# Edits to an antibody Fv against a DUF4314 domain-containing protein

The target is a DUF4314 domain-containing protein: MIDFTLVAKLKEQYPTGTRVQLIEMSDPYPVPPLTLGTIRLVDDIGQIHVRWDNGRTLPLNVVEDHFKTIK

The starting Fv, numbered sequentially along each chain, is: VH: QVQLVQSGAEVKKPGASVKVSCKASGYTFTNYAIHWVRQAPGQGLEWMGYIKPSAGYTKYAQNFQDRVTMTRDTSISTAYMELSRLRSDDTAVYYCARSDSRVPWLRQFDYWGQGTTVTVSS VL: DIVMSQSPSSLSASVGDRVTITCKSSQSLYNEVLEKNALAWYQQKPGKSPKLLIYWASTRASGVPDRFSGSGSGTDFTLTISSLQPEDFATYYCQQYWKSFTFGQGTKLEIK

Predicted complex (target, then binder):
């Protein structure tokens, strides 16, 4: 069951335009480590959609993927 | 109704390989990871790894890294676990189980297969 | 690797008793973003596959009777059965799913 309270918390913590740096991604064709990107939105199932600076668009999984925000 | 139906019991000799199947029904197969867990006689549960069926991403437990291969066939909603170079201490019941692969916080194993007994003896 | 330790290894109790099973992890299971602990409890009856009881330490899975409750945080967790029933004879496993997936060794509950 999707917890929409958690979705709302993620949208608040990761608003559109947030800059991030990838550390590690759990995907067979990952975005390279240290790549920078800009958050486009958090969707209604809790995935964090990113426009990566290298042109990729793979979303982040907040539990399995490691990343940090850049101020 | 969500179901995970596994292939039948296997008897193998040391050094052989075994491939166990797990056929999913009642849900969208590619939305859930399939985990493999084994249980030796009289022992506890041991996680072996998972596969995410959409792109085929796998993650294996350290102890199985060099002997296990997990695959899937999305056209028949079926996951497979192959364990090679079998030893007598690989004798166990092997279970498949699912977890959500899209929602980051739904990582619990909510449905399990019935188990497949694999016996390794000389 | 996160090691999960359960106690007791086994226990006997009577129908109607309150039963407590503990689980300790070698590392904190608290996820700061989600503000939840990545711990599940499973029930396994002889000859059957495990069944999910509790996830995120305290959330009861669908269809699980309300006599089952989970509590705890960080490294220390408890499964409580408030009024033991005959069908609760089983082995209980905790599981962490914070980093990888690791089960406790199990607690066998015998009803007397």
């Amino acid at each position: 069951m999707i917890d929409f309270t958690l979705v709302a918390k993620l949208k608040e913590q990761y608003p559109t335009g947030t800059r991030v740096q990838l550390i590690e991604m759990s995907d067979p064709y990952p975005v390279p480590p240290l790549t920078l990107g800009t958050i486009r939105l958090v969707d209604d199932i809790g995935q964090i959609h990113v426009r990566w600076d290298n042109g990729r668009t793979l979303p982040l999984n907040v539990v399995e993927d490691h990343f940090k925000t850049i101020k | 109704q969500v179901q995970l139906v596994q292939s039948g019991a296997e008897v193998k000799k040391p050094g052989a390989s075994v491939k166990v199947s797990c056929k999913a029904s009642g849900y969208t197969f590619t939305n859930y990871a399939i985990h493999w867990v084994r249980q030796a006689p009289g022992q506890g549960l041991e996680w072996m790894g998972y596969i995410k069926p959409s792109a085929g991403y796998t993650k294996y437990a350290q102890n199985f890294q060099d002997r296990v291969t997990m695959t899937r066939d999305t056209s028949i909603s079926t996951a497979y676990m192959e364990l090679s170079r079998l030893r007598s201490d690989d004798t166990a019941v092997y279970y498949c189980a699912r977890s959500d692969s899209r929602v980051p916080w739904l990582r619990q194993f909510d449905y399990w297969g019935q188990g497949t007994t694999v016996t390794v003896s000389s | 690797d996160i090691v999960m330790s359960q106690s007791p290894s086994s226990l006997s109790a009577s129908v109607g008793d309150r039963v407590t099973i503990t689980c300790k992890s070698s590392q904190s299971l608290y996820n700061e973003v989600l503000e939840k602990n990545a711990l599940a409890w499973y029930q396994q009856k002889p000859g059957k596959s495990p069944k999910l009881l509790i996830y995120w330490a305290s959330t009861r899975a669908s269809g699980v009777p309300d006599r089952f409750s989970g509590s705890g945080s960080g490294t220390d967790f408890t499964l409580t059965i408030s009024s033991l029933q005959p069908e609760d004879f089983a082995t209980y496993y905790c599981q962490q799913y914070w980093k990888s997936f690791t089960f406790g060794q199990g607690t066998k509950l015998e009803i007397k």

All structures and binding outcomes here are computed predictions, not measurements.

Mutant 1. The variant with light-chain asparagine 31 to histidine and tryptophan 56 to leucine is predicted to bind more strongly than the start, and becomes the running best. Asn31 has no stable contact, whereas His31 grazes target Val62 and Val63. Position 56 stays off the target, and light-chain Leu34 now meets target Leu10. The gain cannot be assigned to either edit alone.

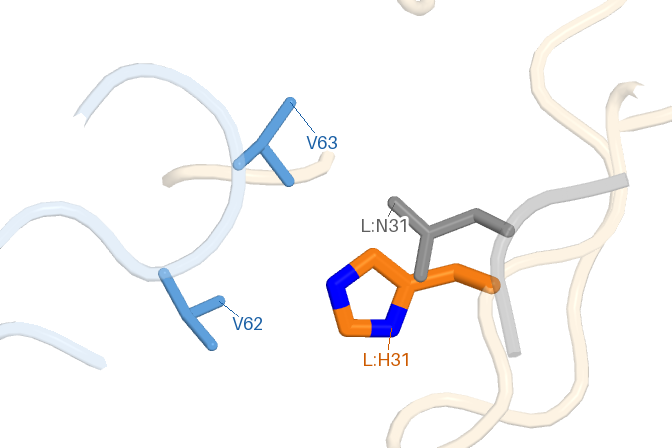
Light-chain asparagine 31 (gray) to histidine (orange), with target Val62 and Val63 in blue. Only one of the repeated predictions is pictured each time, with dashes for its possible hydrogen bonds; some don't hold up in repeat predictions, and the text doesn't count them.

Mutant 2. After heavy-chain proline 104 to glycine, predicted affinity is lower, and the edit is dropped. Pro104, in CDR-H3, rests against target Gly46, Asn61, Val62 and Val63, while glycine only brushes the last three. New contacts form elsewhere, but heavy-chain Arg107 loses its salt bridge to target Glu64. Removing the ring probably costs both nonpolar surface and loop rigidity.

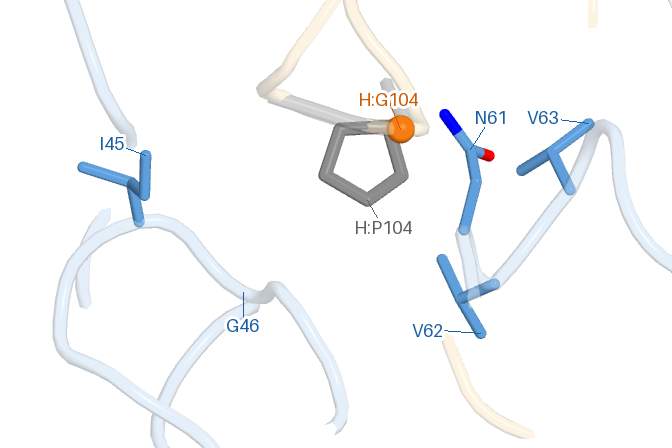
Heavy-chain proline 104 to glycine, with target Ile45, Gly46, Asn61, Val62 and Val63.

Mutant 3. Per the model, light-chain leucine 56 to tryptophan with tryptophan 98 to leucine probably leaves affinity about the same, and neither is kept. Position 56 again makes no lasting contact, and either residue at 98, in CDR-L3, only skims target Val63. That valine gains packing from light-chain His31 and loses it from heavy-chain Pro104.

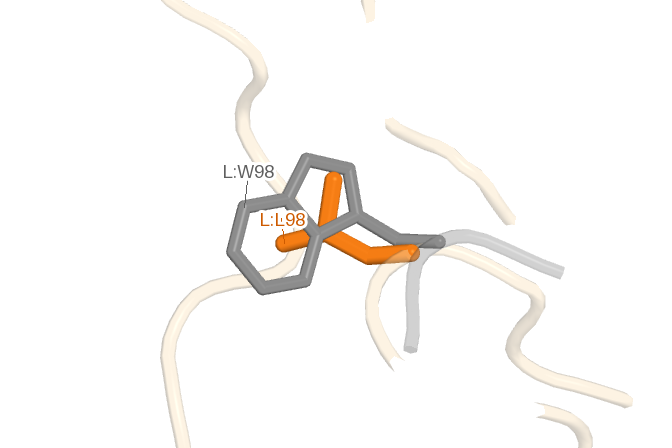
Light-chain tryptophan 98 to leucine, with no target residue near enough to draw.

Mutant 4. Light-chain alanine 38 to phenylalanine appears beneficial to modelled binding and joins the running best. Ala38, in CDR-L1, does not engage the target, but the phenyl ring reaches target Val63. Covering this nonpolar side chain with a larger hydrophobic group is the likely source of the gain.

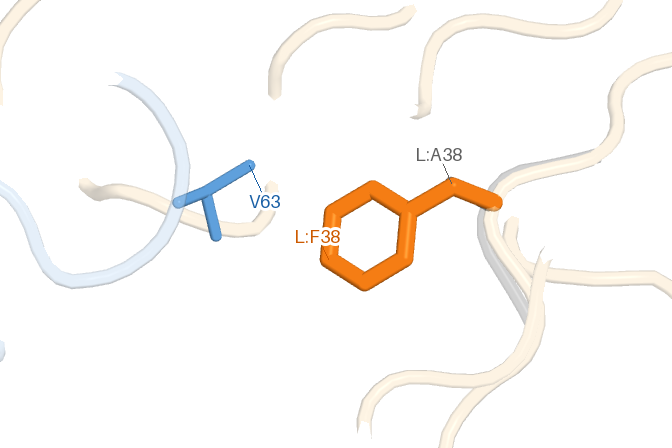
Light-chain alanine 38 to phenylalanine, with target Val63.

Mutant 5. It seems that heavy-chain leucine 106 to serine, placed in the running best, is inconsequential for predicted binding, so leucine stays. Leu106, in CDR-H3, has no persistent contact. Ser106 and heavy-chain Trp105 both hydrogen-bond to the backbone of target Met1, and Trp105 also meets target Asp3, while heavy-chain Val103 leaves target Ile2. Bonds to a potentially mobile chain end may be worth little.

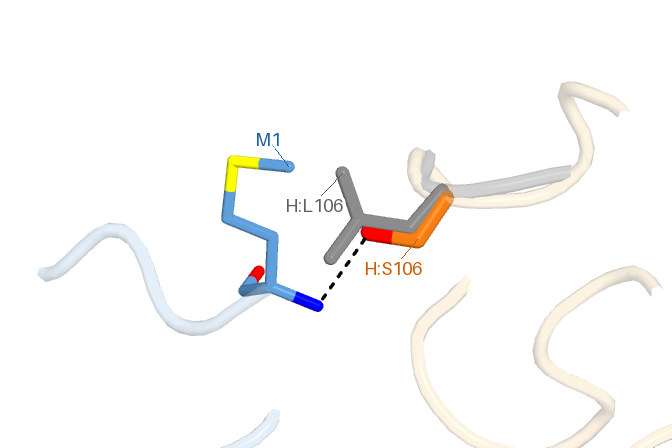
Heavy-chain leucine 106 to serine, with target Met1.

Mutant 6. With light-chain valine 33 to glutamine and leucine 34 to phenylalanine, the computed interaction loses strength against the running best, and both edits are dropped. In CDR-L1, position 33 trades packing against target Gln13 for a hydrogen bond to it, and position 34 extends its reach from target Leu10 to include Leu6 and Val62. The heavy chain also gains contacts, although its Arg107 stops packing against target Glu64. These contacts do not readily explain the loss.

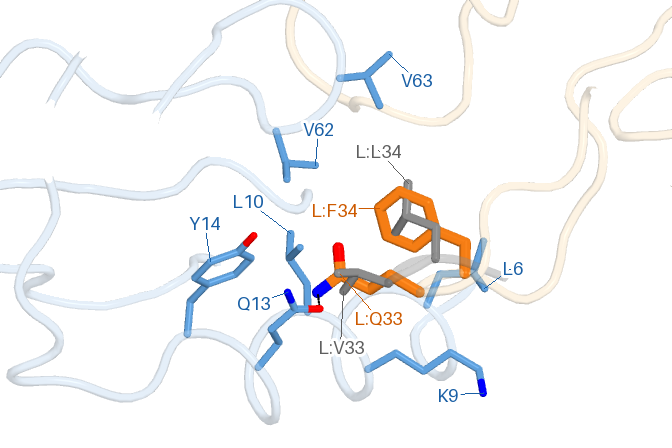
Light-chain valine 33 to glutamine and leucine 34 to phenylalanine, with target residues including Leu6, Leu10, Gln13 and Val62.

Mutant 7. After light-chain leucine 34 to arginine, predicted affinity is far lower, and leucine is retained. Leu34 lies against Leu10 on a target helix. The mutant cannot be placed reliably on the target, so its contacts are unknown. A plausible cause is the cost of burying a charge against a hydrophobic surface.

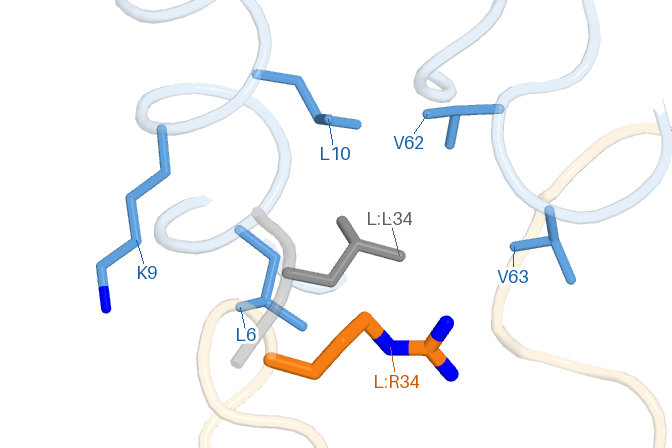
Light-chain leucine 34 to arginine, with target Leu6, Lys9, Leu10, Val62 and Val63.

Mutant 8. Per the model, heavy-chain proline 104 to serine with light-chain phenylalanine 38 to tyrosine probably lowers affinity sharply, and neither is kept. Ser104 makes only glancing contact with the target loops that proline fits against, while Tyr38 still covers target Val63. Both edits bring a hydroxyl to a largely nonpolar contact, and either could be responsible.

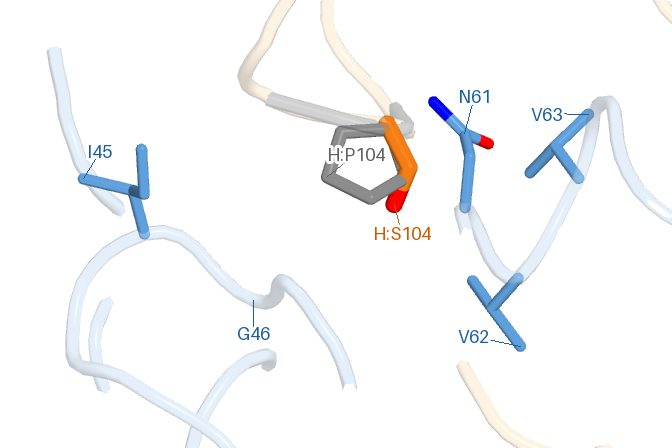
Heavy-chain proline 104 to serine, with target Ile45, Gly46, Asn61, Val62 and Val63.

Mutant 9. Heavy-chain tyrosine 57 to glutamine with proline 104 to serine appears detrimental to predicted binding, and the running best stands. Tyr57, in CDR-H2, spans target Ser26, Asp27 and Pro28, whereas glutamine reaches only Pro28. Ser104 retains only target Val63, and heavy-chain Ala55 loses target Pro28. Packing thins at both edited sites, so both may contribute.

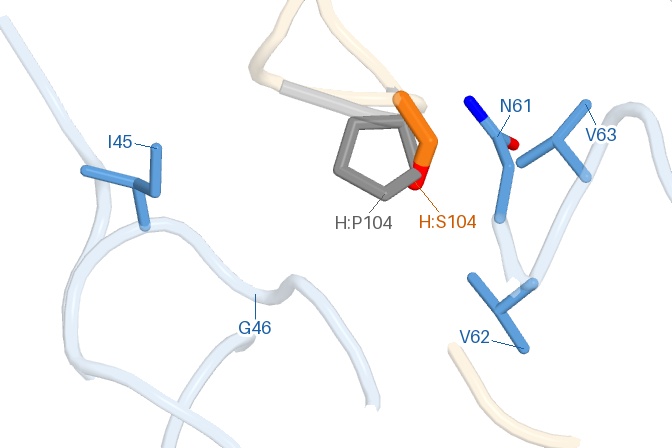
Heavy-chain proline 104 to serine, beside target Ile45, Gly46 and Asn61 through Val63.

Mutant 10. It seems that light-chain phenylalanine 38 to tyrosine with lysine 99 to glutamate is strongly unfavorable to modelled binding, and the pair is discarded. Tyr38 keeps the contact with target Val63. In CDR-L3, Lys99 has no regular partner, and Glu99 just grazes target His66. The contacts do not explain so large a loss. Tyr38 is shared with mutant 8, which casts suspicion on its hydroxyl without isolating it.

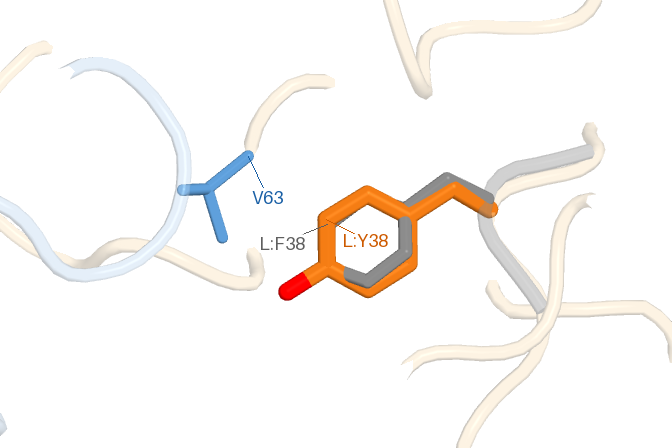
Light-chain phenylalanine 38 to tyrosine, with target Val63.

Mutant 11. With heavy-chain proline 104 to leucine and light-chain valine 33 to glutamine, the predicted interaction is far weaker than that of the running best, and neither edit is kept. Pro104 normally sits against target Gly46 and Asn61 through Val63, and Val33 against target Gln13, but the mutant yields no trustworthy bound structure. Hydrophobicity alone may not replace proline's shape, although Gln33 could also be responsible.

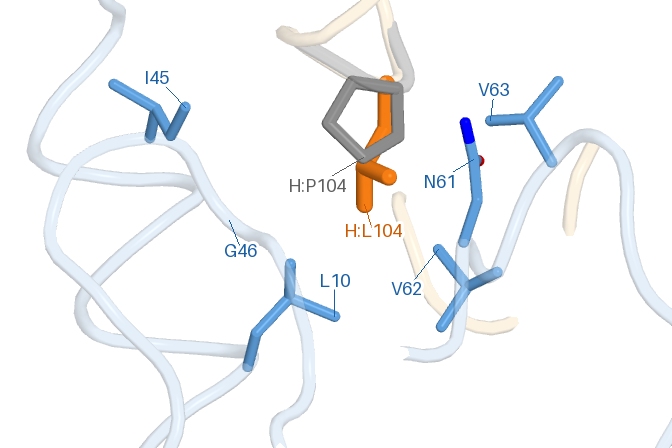
Heavy-chain proline 104 to leucine, with target Leu10, Ile45, Gly46 and Asn61 through Val63.

Mutant 12. After heavy-chain alanine 55 to asparagine and light-chain tryptophan 98 to leucine, predicted affinity is higher, and both enter the running best. Asn55, in CDR-H2, keeps alanine's contact with target Pro28 and adds a hydrogen bond to Asp27, whose carboxylate suits an amide donor. Leu98 touches target Val63 more lightly than tryptophan does, while light-chain His31 and Leu34 settle against target Val62. The new bond and this repacking may both help.

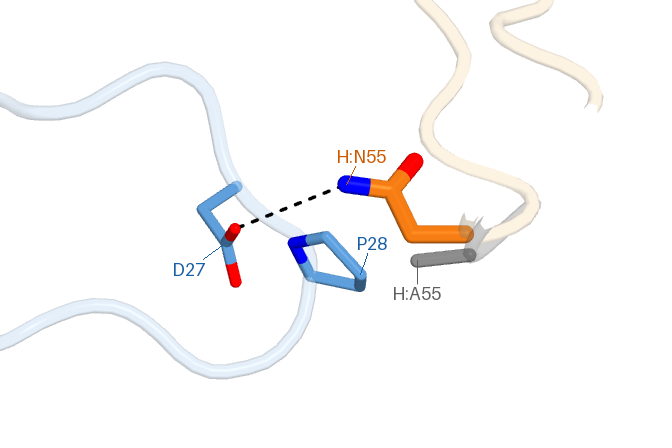
Heavy-chain alanine 55 to asparagine, with target Asp27 and Pro28.

Mutant 13. Per the model, heavy-chain arginine 102 to lysine with light-chain leucine 34 to asparagine probably lowers affinity greatly, and both are dropped. Lys102, in CDR-H3, preserves the contact with target Ile45 and adds Gln47. Asn34 gives up close packing against target Leu10 and Val62 for faint contacts, and light-chain His31 loses its hydrogen bond to the Val62 backbone. Alongside mutant 7, this suggests that position 34 needs a nonpolar side chain, though a cost from Lys102 is not excluded.

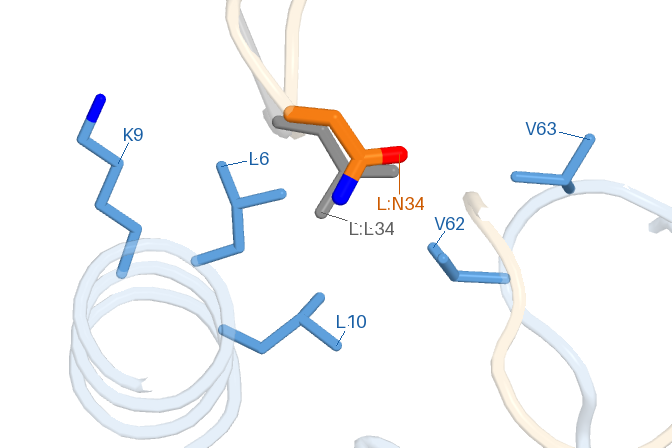
Light-chain leucine 34 to asparagine, with target Leu6, Lys9, Leu10, Val62 and Val63.

Mutant 14. Heavy-chain asparagine 55 to leucine with tryptophan 105 to tyrosine appears detrimental to computed binding, and neither is carried forward. Leu55 still meets target Pro28 but cannot hydrogen-bond to Asp27. In CDR-H3, Tyr105 keeps target Leu6 and Val7 and bonds to the Asp3 backbone, but lacks tryptophan's contact with Gly46. The missing amide, the smaller ring or both may account for the loss.

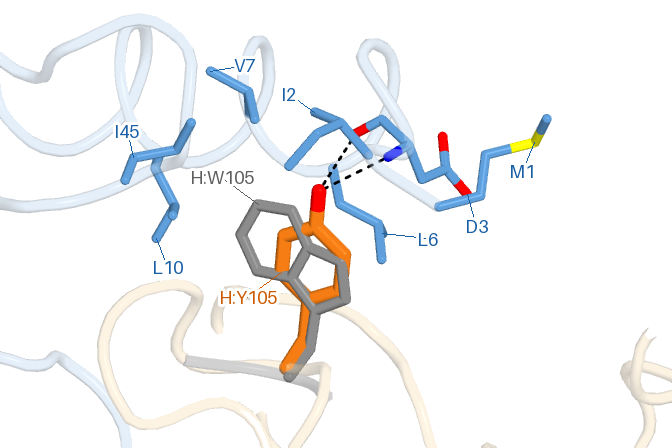
Heavy-chain tryptophan 105 to tyrosine, with target residues including Asp3, Leu6 and Val7.

Mutant 15. It seems that heavy-chain tyrosine 57 to phenylalanine with proline 104 to tyrosine is unfavorable to predicted binding, leaving the running best unchanged. Phe57 preserves the packing along target Ser26 through Pro28. Tyr104 exchanges target Gly46 and Val63 for Gln47 and Leu60, and light-chain His31 and Leu34 stop packing against target Val62. The rearrangement around position 104 is the likelier cause, although the edits are not separated.

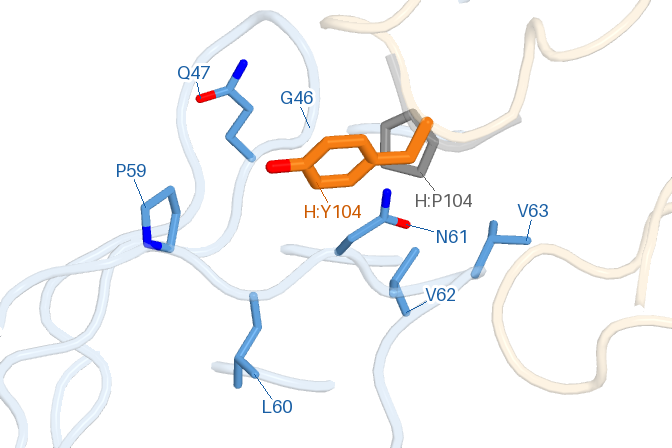
Heavy-chain proline 104 to tyrosine, with target Gly46, Gln47 and Pro59 through Val63.

Mutant 16. With heavy-chain arginine 107 to serine, the modelled interaction keeps roughly the strength of the running best, and arginine stays. Arg107, in CDR-H3, lies against target Val63 and forms a salt bridge with Glu64, while serine does neither. The bridge may barely repay the cost of removing water from its charges, particularly as heavy-chain Lys52 also pairs with Glu64.

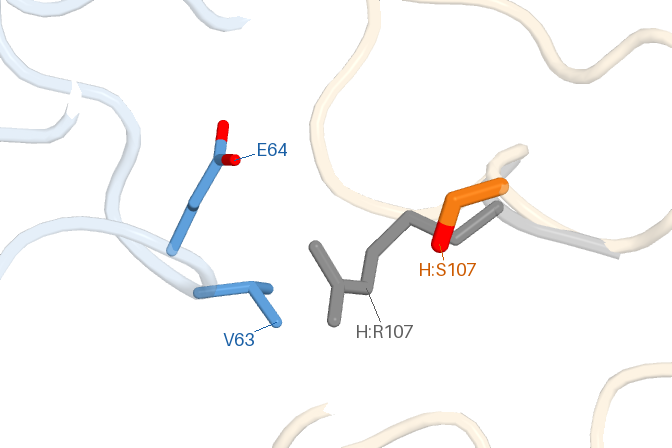
Heavy-chain arginine 107 to serine, with target Val63 and Glu64.

Mutant 17. After heavy-chain valine 103 to methionine and tryptophan 105 to leucine, predicted affinity is far lower, and both are rejected. Met103 keeps target Ile2 and adds Ile45, but Leu105 holds only target Leu6, losing Val7 and Gly46. Heavy-chain Pro104 also loses target Asn61. Together with mutant 14, this points to a need for the broad indole ring, though neither mutant isolates it.

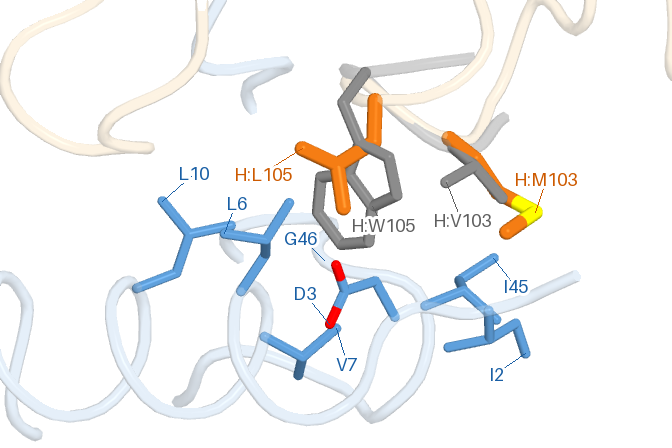
Heavy-chain valine 103 to methionine and tryptophan 105 to leucine, with target residues including Ile2, Leu6, Val7, Ile45 and Gly46.

The overall best is mutant 12, which is predicted to bind far better than the start. It carries light-chain His31, Phe38, Leu56 and Leu98 together with heavy-chain Asn55.

Its sequence is: VH: QVQLVQSGAEVKKPGASVKVSCKASGYTFTNYAIHWVRQAPGQGLEWMGYIKPSNGYTKYAQNFQDRVTMTRDTSISTAYMELSRLRSDDTAVYYCARSDSRVPWLRQFDYWGQGTTVTVSS VL: DIVMSQSPSSLSASVGDRVTITCKSSQSLYHEVLEKNFLAWYQQKPGKSPKLLIYLASTRASGVPDRFSGSGSGTDFTLTISSLQPEDFATYYCQQYLKSFTFGQGTKLEIK

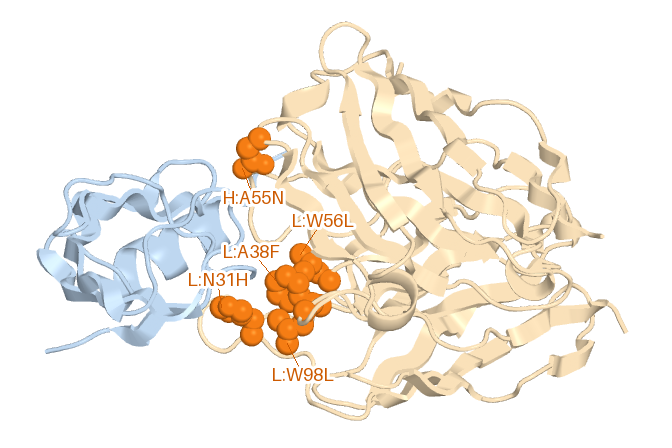
The whole final complex, with the target in pale blue, the binder in pale orange and side chains that differ from the start as orange spheres.

The predictions favor a binder that covers the nonpolar surface formed by target Leu6, Val7 and Leu10 and the loops bearing Gly46, Val62 and Val63. On the heavy chain, this means a compact, rigid proline at 104 and probably a broad tryptophan at 105. On the light chain, it means an aliphatic leucine at 34 and a phenylalanine at 38, with His31 hydrogen-bonding to the target Val62 backbone. At the target loop from Ser26 to Pro28, the favored design offers an aromatic ring at heavy-chain 57 and a small hydrogen-bond donor at heavy-chain 55.

Heavy-chain Lys52 and light-chain Glu35 form salt bridges with target Glu64 and Lys9, respectively, but their value is untested, and the bridge from heavy-chain Arg107 appears dispensable. The predictions most directly disfavor glycine at heavy-chain 104 and arginine at light-chain 34. Paired edits also argue against serine, leucine or tyrosine at heavy-chain 104, smaller residues at heavy-chain 105, and light-chain Gln33, Asn34 or Tyr38. Added contacts alone do not reliably improve predicted binding.